The binder covered a mostly helical surface of the endoribonuclease YoeB, where aromatic and aliphatic side chains lie beside a run of lysines and arginines. It was an antibody Fv, with heavy (HC) and light (LC) chains.

Target sequence: MRLVFENQGWEDYTSWLKNDRKMLVRINKLIEDVLRDPFTGIGKPEPLKFHLPGAWSRRIDDEHRLVYLVTDEEIIVLAARYHY

Starting design: VH: DVQLQESGPSLVKPSQTLSLTCSVTGDSVTNDLWSWIRKFPGNRLEYMGYVYGDDIIYYNPSLKSRISITRDTSKNQYYLDLNSVTTEDTATYYCANDNTDYWGQGTLVTVSA VL: DIVLTQSPATLSVTPGNSVSLSCRASQSIFDVLHWYQQKSHESPRLLIKAASDRLSGIPSRFSGSGSGTDFTLSINSVETEDFGMYFCQQELLQVITFGGGTKLEIK

In silico complex, binder last:
Amino acid sequence: MRLVFENQGWEDYTSWLKNDRKMLVRINKLIEDVLRDPFTGIGKPEPLKFHLPGAWSRRIDDEHRLVYLVTDEEIIVLAARYHY
Amino acid sequence: DVQLQESGPSLVKPSQTLSLTCSVTGDSVTNDLWSWIRKFPGNRLEYMGYVYGDDIIYYNPSLKSRISITRDTSKNQYYLDLNSVTTEDTATYYCANDNTDYWGQGTLVTVSA
Amino acid sequence: DIVLTQSPATLSVTPGNSVSLSCRASQSIFDVLHWYQQKSHESPRLLIKAASDRLSGIPSRFSGSGSGTDFTLSINSVETEDFGMYFCQQELLQVITFGGGTKLEIK
Repeated sequence: MRLVFENQGWEDYTSWLKNDRKMLVRINKLIEDVLRDPFTGIGKPEPLKFHLPGAWSRRIDDEHRLVYLVTDEEIIVLAARYHY
Repeated sequence: DVQLQESGPSLVKPSQTLSLTCSVTGDSVTNDLWSWIRKFPGNRLEYMGYVYGDDIIYYNPSLKSRISITRDTSKNQYYLDLNSVTTEDTATYYCANDNTDYWGQGTLVTVSA
Repeated sequence: DIVLTQSPATLSVTPGNSVSLSCRASQSIFDVLHWYQQKSHESPRLLIKAASDRLSGIPSRFSGSGSGTDFTLSINSVETEDFGMYFCQQELLQVITFGGGTKLEIK
């Protein structure tokens, strides 16, 4: 399974390096678990169905979510900041 | 206001386990990411690993089979265990927080028979 | 495996002159590169994060630039307190590595 970042997802991800490195390491942990199993695991995985079909979210913390699209071959990170 | 201090033996024999303690004052070990970094003779730095919370741990792949980083919240300390040391593990060992804006003073550990 | 190559290994400079220290990555690390200073008998000190973001309390004579594979730490008008070792570090995703360092010394 390949890991891909869309522009916004990459912007969010790298912004944590500047602002709060602890958030970056939390996101890395979530991404590892997504690659293991995109649909179950840590962070309360939820499908975004009607809002963004094929996409899922996991909790980074109370304020922030990891949003990713699951395809046959790829996990595509769409966002890693704020609520969807 | 945060202070970190390394403690442990300054001399360890080859094949033994190197064990160091980092004591933290002015903050709780539960609140931050805590790391170990070492400096070899000749000024080369190596990032050894970190611990954050209960289950976020990073170990440098070159050390993964030998390293353990743990913490004790009741003592406000975190620890480095490096197994099966050789003379190549002789270095100054530092503990540091997440943003590396607080460091211990460093402790020299020599591995020698 | 991402290798950081710093050059020169040693840079001799007269105080008041300006210098540039180079860090080259073996593959693109975007801007995920940090600069540290270590003076004799001191712990390392973070100067610049994310290639160009100078930390609070770091003198403005220090600046960082670059992205991708080529990065530069510039010191405008070197002061005597600036002599010591300088290291670059990358932490793209899951691997954290340091460069070999540049020693800045008095001419």

All structures and effects on binding described here came from computational prediction, not laboratory measurement. Numbering runs sequentially along each chain rather than following an antibody scheme, and residues without HC or LC belong to the target. Each variant was built on and compared with the reference, the best design up to that point.

HC Tyr50, in CDR-H2, rested against Val25 and was changed to Phe. Introducing this edit brought a decline in predicted binding. The variant could not be placed confidently on the target. Phe lacks only the hydroxyl, so that group may have mattered, although the contacts did not show how.

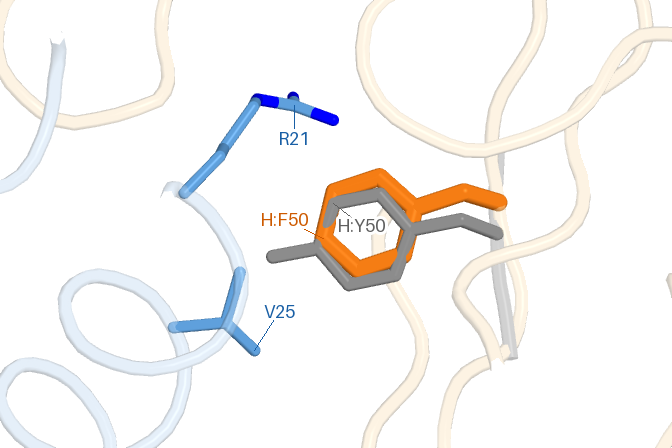
HC Tyr50 to Phe is shown near Arg21 and Val25, with the old side chain gray, the new one orange and target residues blue. Here and below, any dashes link polar atoms that lie close in one sampled model; only those that persist from model to model count as bonds in the text.

HC Leu33, in CDR-H1, also lay against Val25. After the edit to Tyr, modelled binding deteriorated. No reliable pose emerged; perhaps the larger, rigid ring fitted poorly in the space beside the valine.

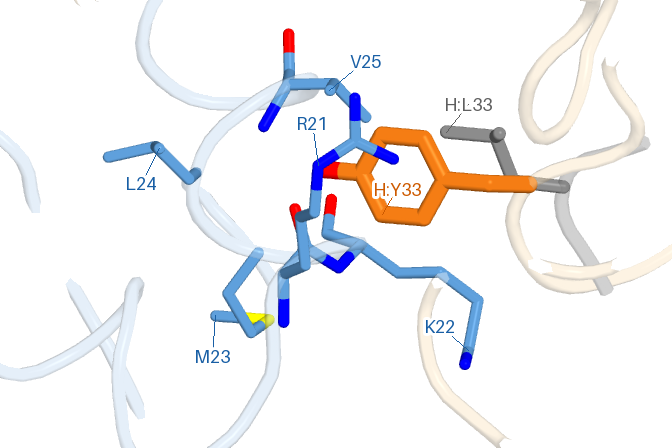
HC Leu33 to Tyr is overlaid on the reference pose, beside target residues Arg21 through Val25.

HC Asp98 to Asn altered a CDR-H3 residue that formed salt bridges with Arg21 and Lys22 while sitting near the like-charged Asp20. The computed verdict was a loss, and the pose was uncertain. Asn keeps the shape but drops the charge, suggesting that attraction to the two basic residues outweighed any repulsion from Asp20.

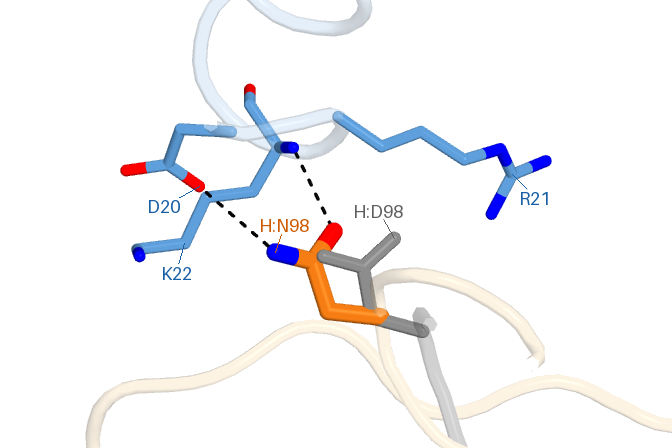
HC Asp98 to Asn is shown with Asp20, Arg21 and Lys22.

HC Tyr52, in CDR-H2, lay across Lys22, Val25 and Arg26. With Trp in its place, predicted binding fell below that of the reference. The complex was not modelled with confidence, but the double ring may have been too bulky here.

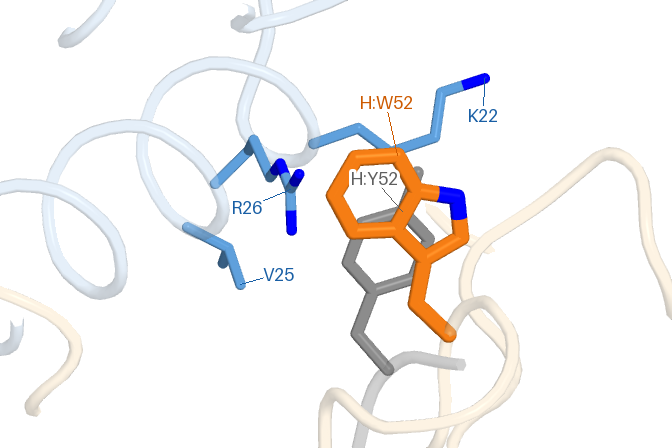
HC Tyr52 to Trp is shown with Lys22, Val25 and Arg26.

HC Tyr52 to Gln put a flexible amide at the same three-residue patch. For predicted binding, the edit was harmful, and it left no dependable pose. A polar amide was plausibly a poor partner for valine and the hydrocarbon stems of lysine and arginine.

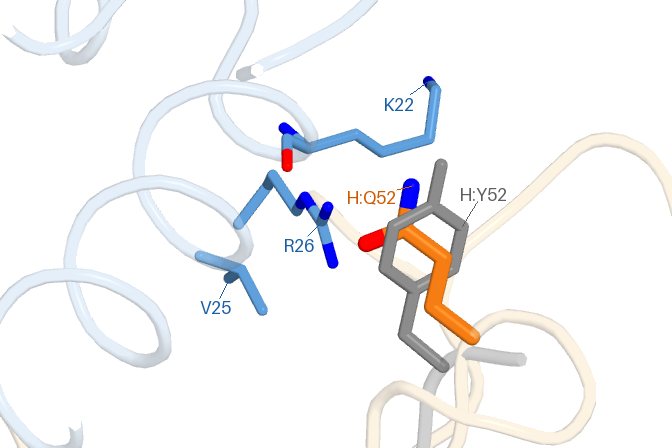
HC Tyr52 to Gln appears beside Lys22, Val25 and Arg26.

HC Tyr52 to Leu exchanged the ring on that patch for a branched aliphatic group. It produced no real shift in expected binding, and the reference stayed. Leu touched all three target residues, suggesting that nonpolar packing mattered more than aromaticity. Elsewhere, HC Asn99 gained a hydrogen bond to the Arg21 backbone, HC Asp32 and HC Asp98 lost their salt bridges to Lys22, and HC Asp98 no longer sat close to Asp20.

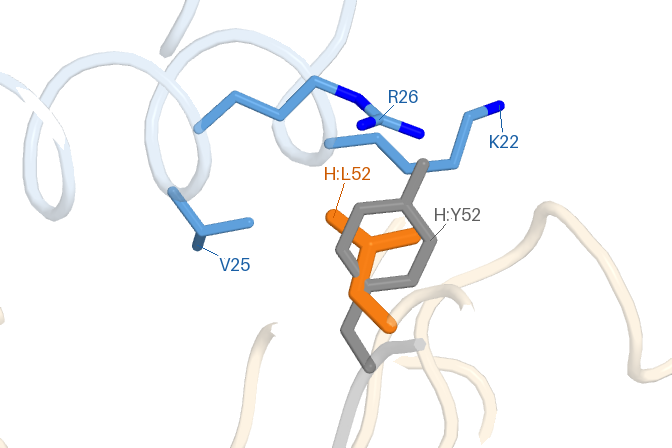
HC Tyr52 to Leu is drawn with Lys22, Val25 and Arg26.

HC Asn31 to His and HC Leu33 to Met were made together in CDR-H1, where the old residues grazed Lys22 and leaned on Val25, respectively. Modelled binding deteriorated. With no trustworthy pose and neither edit tested alone, the cause remained open.

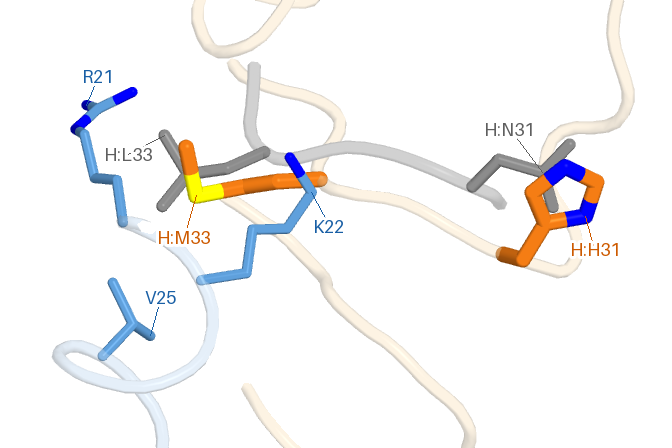
HC Leu33 to Met and HC Asn31 to His are shown near Arg21, Lys22 and Val25.

LC Asp31, in CDR-L1, had no consistent contact with the target and was changed to Arg. The prediction came back as a loss, without a settled pose. Swapping negative charge for positive may have been unfavorable near so basic a surface.

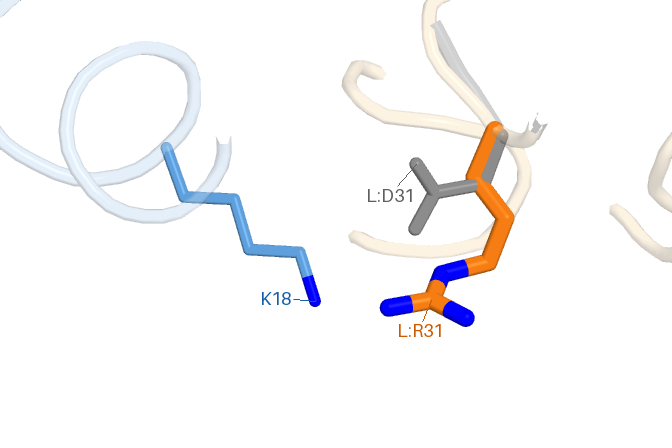
LC Asp31 to Arg is overlaid on the reference pose, with Lys18 drawn.

HC Tyr52 to His returned to the Lys22, Val25 and Arg26 patch. Computed binding dropped relative to the reference, and the placement was unreliable. Like Gln, His is fairly polar, so it may have supplied less of the nonpolar surface that Tyr and Leu offered.

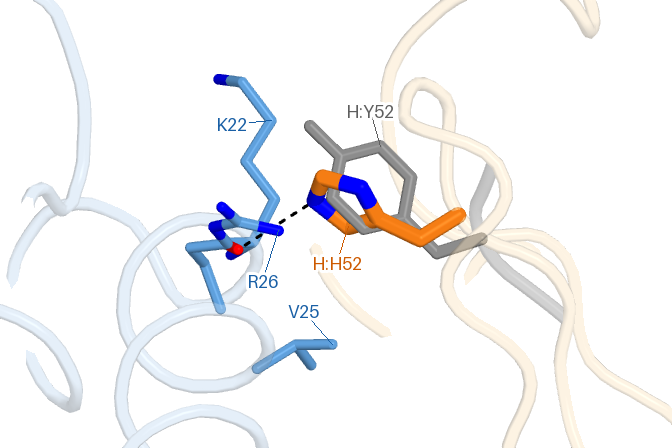
HC Tyr52 to His is shown against Lys22, Val25 and Arg26.

HC Asp55 to Glu was paired with LC Lys49 to Asp. The former residue, in CDR-H2, hydrogen bonded through its backbone to Lys29; the latter, in the framework, lay against Lys18 and hydrogen bonded to its backbone. The pair was predicted to harm binding. No convincing pose resulted, and the two effects could not be separated.

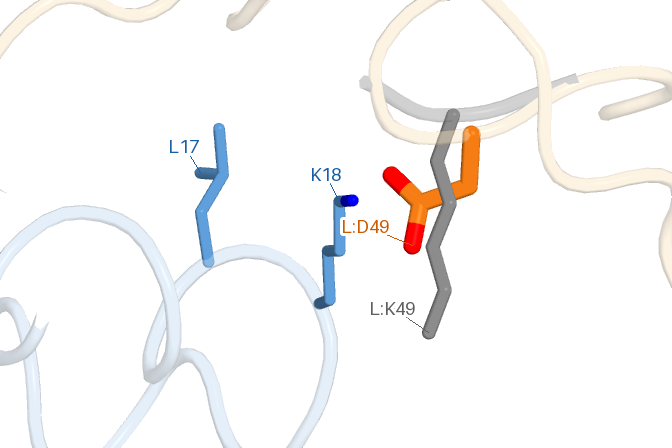
LC Lys49 to Asp is overlaid on the reference pose, near Leu17 and Lys18.

LC Asp31 to Glu was paired with LC Gln94 to Gly, in CDR-L3. Neither old residue touched the target consistently. Introducing both gave a large improvement in predicted binding, and this variant became the reference. LC Glu31 brushed Trp10, Thr14 and Leu17, while LC Gly94 brushed Tyr13 and Asn28. HC Asp98 was no longer close to Asp20, and LC Leu93 lost its backbone hydrogen bond to Asn28. Such light contacts hardly explained the gain. Longer reach or a more flexible loop may have helped, but neither edit could be credited alone.

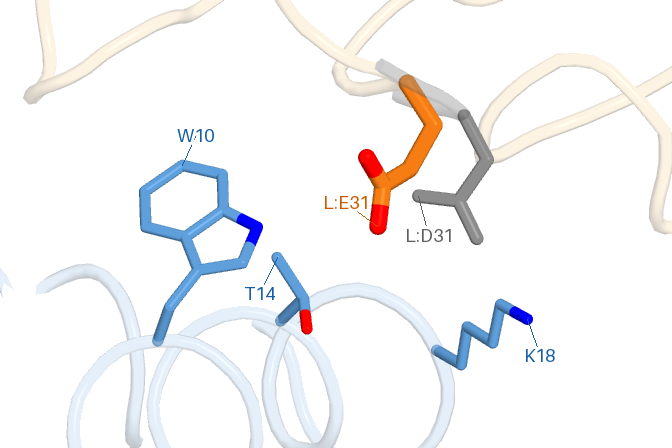
LC Asp31 to Glu is shown with Trp10, Thr14 and Lys18.

LC Lys49 to Leu replaced the residue that lay along Lys18 and bonded to its backbone. Modelled binding deteriorated sharply. Leu only skimmed Leu17, and HC Asp98 lost both salt bridges. Neither Leu nor the earlier Asp can donate a side-chain hydrogen bond, so the lysine may have helped seat the whole Fv.

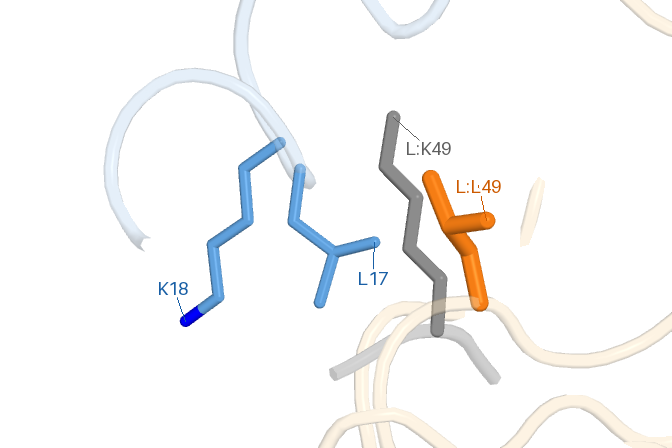
LC Lys49 to Leu is shown beside Leu17 and Lys18.

LC Ser52, in CDR-L2, made no steady contact with the target and was changed to Asp. The computed verdict was a gain, and the edit joined the reference. The aspartate only just reached Lys18, but opposite charges attract without tight packing, which probably accounted for the benefit.

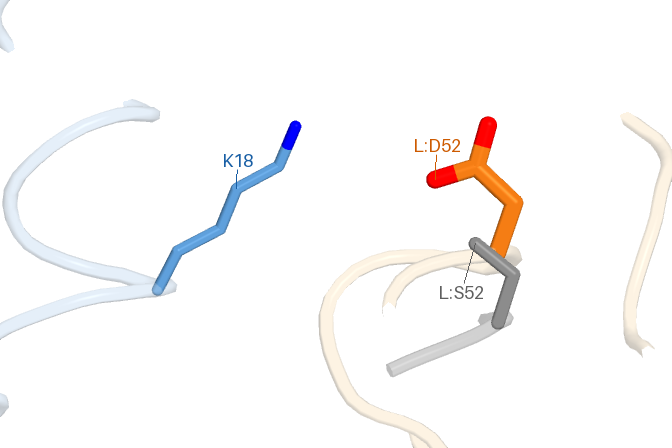
LC Ser52 to Asp is drawn with Lys18.

LC Val32, in CDR-L1, sat against Trp10 and Leu17. With Phe there, predicted binding rose above that of the reference, and the edit was carried forward. The ring kept both contacts and added Tyr13, Thr14 and Leu24, although LC Glu31 gave up a hydrogen bond to Trp10 and its packing against Thr14. Phe apparently filled a largely hydrophobic patch that Val had only partly covered.

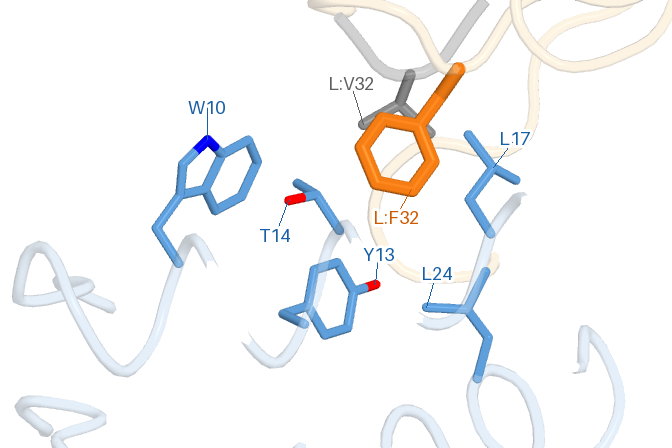
LC Val32 to Phe is shown among Trp10, Tyr13, Thr14, Leu17 and Leu24.

HC Asp98 to Ile was combined with LC Phe32 to Leu, altering both the salt-bridge partner of Arg21 and Lys22 and the ring on that hydrophobic patch. For predicted binding, the combination was very harmful. HC Ile98 and HC Asn99 made packing contacts and backbone hydrogen bonds with Arg21, but the salt bridges vanished, as did the one from HC Asp32 to Lys22. LC Leu32 touched only Leu17. Lost charge and lost packing may both have contributed, in unknown shares.

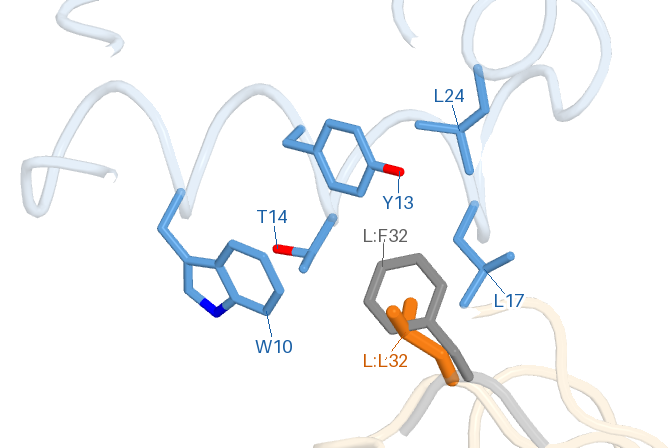
LC Phe32 to Leu is shown with Trp10, Tyr13, Thr14, Leu17 and Leu24.

HC Tyr52 to Gly removed a side chain that by then lay against Lys22 and Arg26 and hydrogen bonded to the latter. The result was a decline in expected binding. Gly made no lasting contact, HC Ile56 lost its packing against Arg26, and HC Asp98 lost its salt bridge to Lys22. The ring's bulk had probably supported neighboring contacts too.

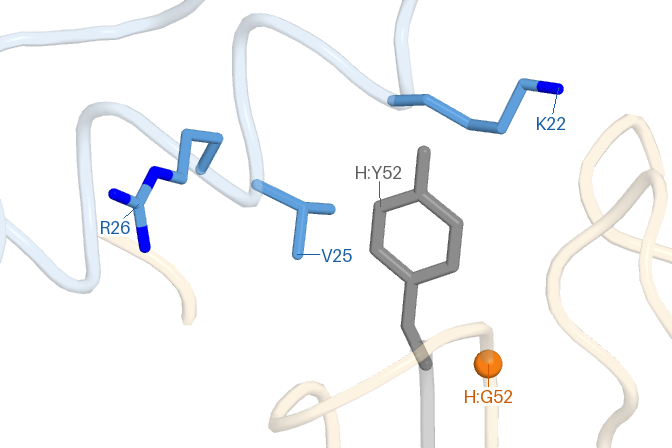
HC Tyr52 to Gly is shown near Lys22, Val25 and Arg26.

The best design overall carried four edits: LC Asp31 to Glu, LC Val32 to Phe, LC Ser52 to Asp and LC Gln94 to Gly. Its predicted binding was far better than that of the starting design, and its interface was modelled confidently.

Final design: VH: DVQLQESGPSLVKPSQTLSLTCSVTGDSVTNDLWSWIRKFPGNRLEYMGYVYGDDIIYYNPSLKSRISITRDTSKNQYYLDLNSVTTEDTATYYCANDNTDYWGQGTLVTVSA VL: DIVLTQSPATLSVTPGNSVSLSCRASQSIFEFLHWYQQKSHESPRLLIKAADDRLSGIPSRFSGSGSGTDFTLSINSVETEDFGMYFCQQELLGVITFGGGTKLEIK

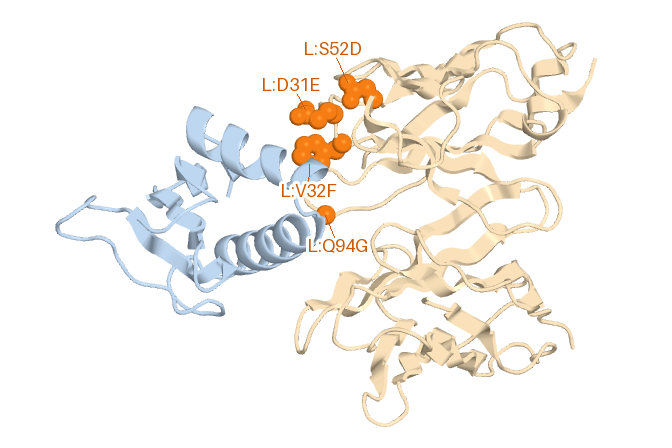
The whole final complex is shown with the target pale blue, the binder pale orange and the side chains that differ from the start as orange spheres.

The predictions favored a binder that covered the target's hydrophobic patch and met its positive charges with acids. The patch around Trp10, Tyr13 and Leu17 suited a large aromatic residue at LC 32, with LC Phe30 against Trp10 and LC Leu93 reaching Leu3, Phe5 and Tyr13. In the final model, HC Asp98 paired with Arg21 and Lys22, HC Asp32 with Lys22, LC Glu91 with Arg21, and LC Asp52 with Lys18. LC Glu31 and LC Gly94 were favored as a pair.

Around Val25, the predictions favored keeping HC Leu33 and HC Tyr50, with a medium-sized, largely nonpolar side chain such as Tyr or Leu at HC 52. They argued against making that position bulkier, more polar or empty, neutralizing HC Asp98, or placing Arg at LC 31. They also favored keeping LC Lys49, even though it was not among the final contacts, a reminder that a basic target surface need not disfavor every positive residue.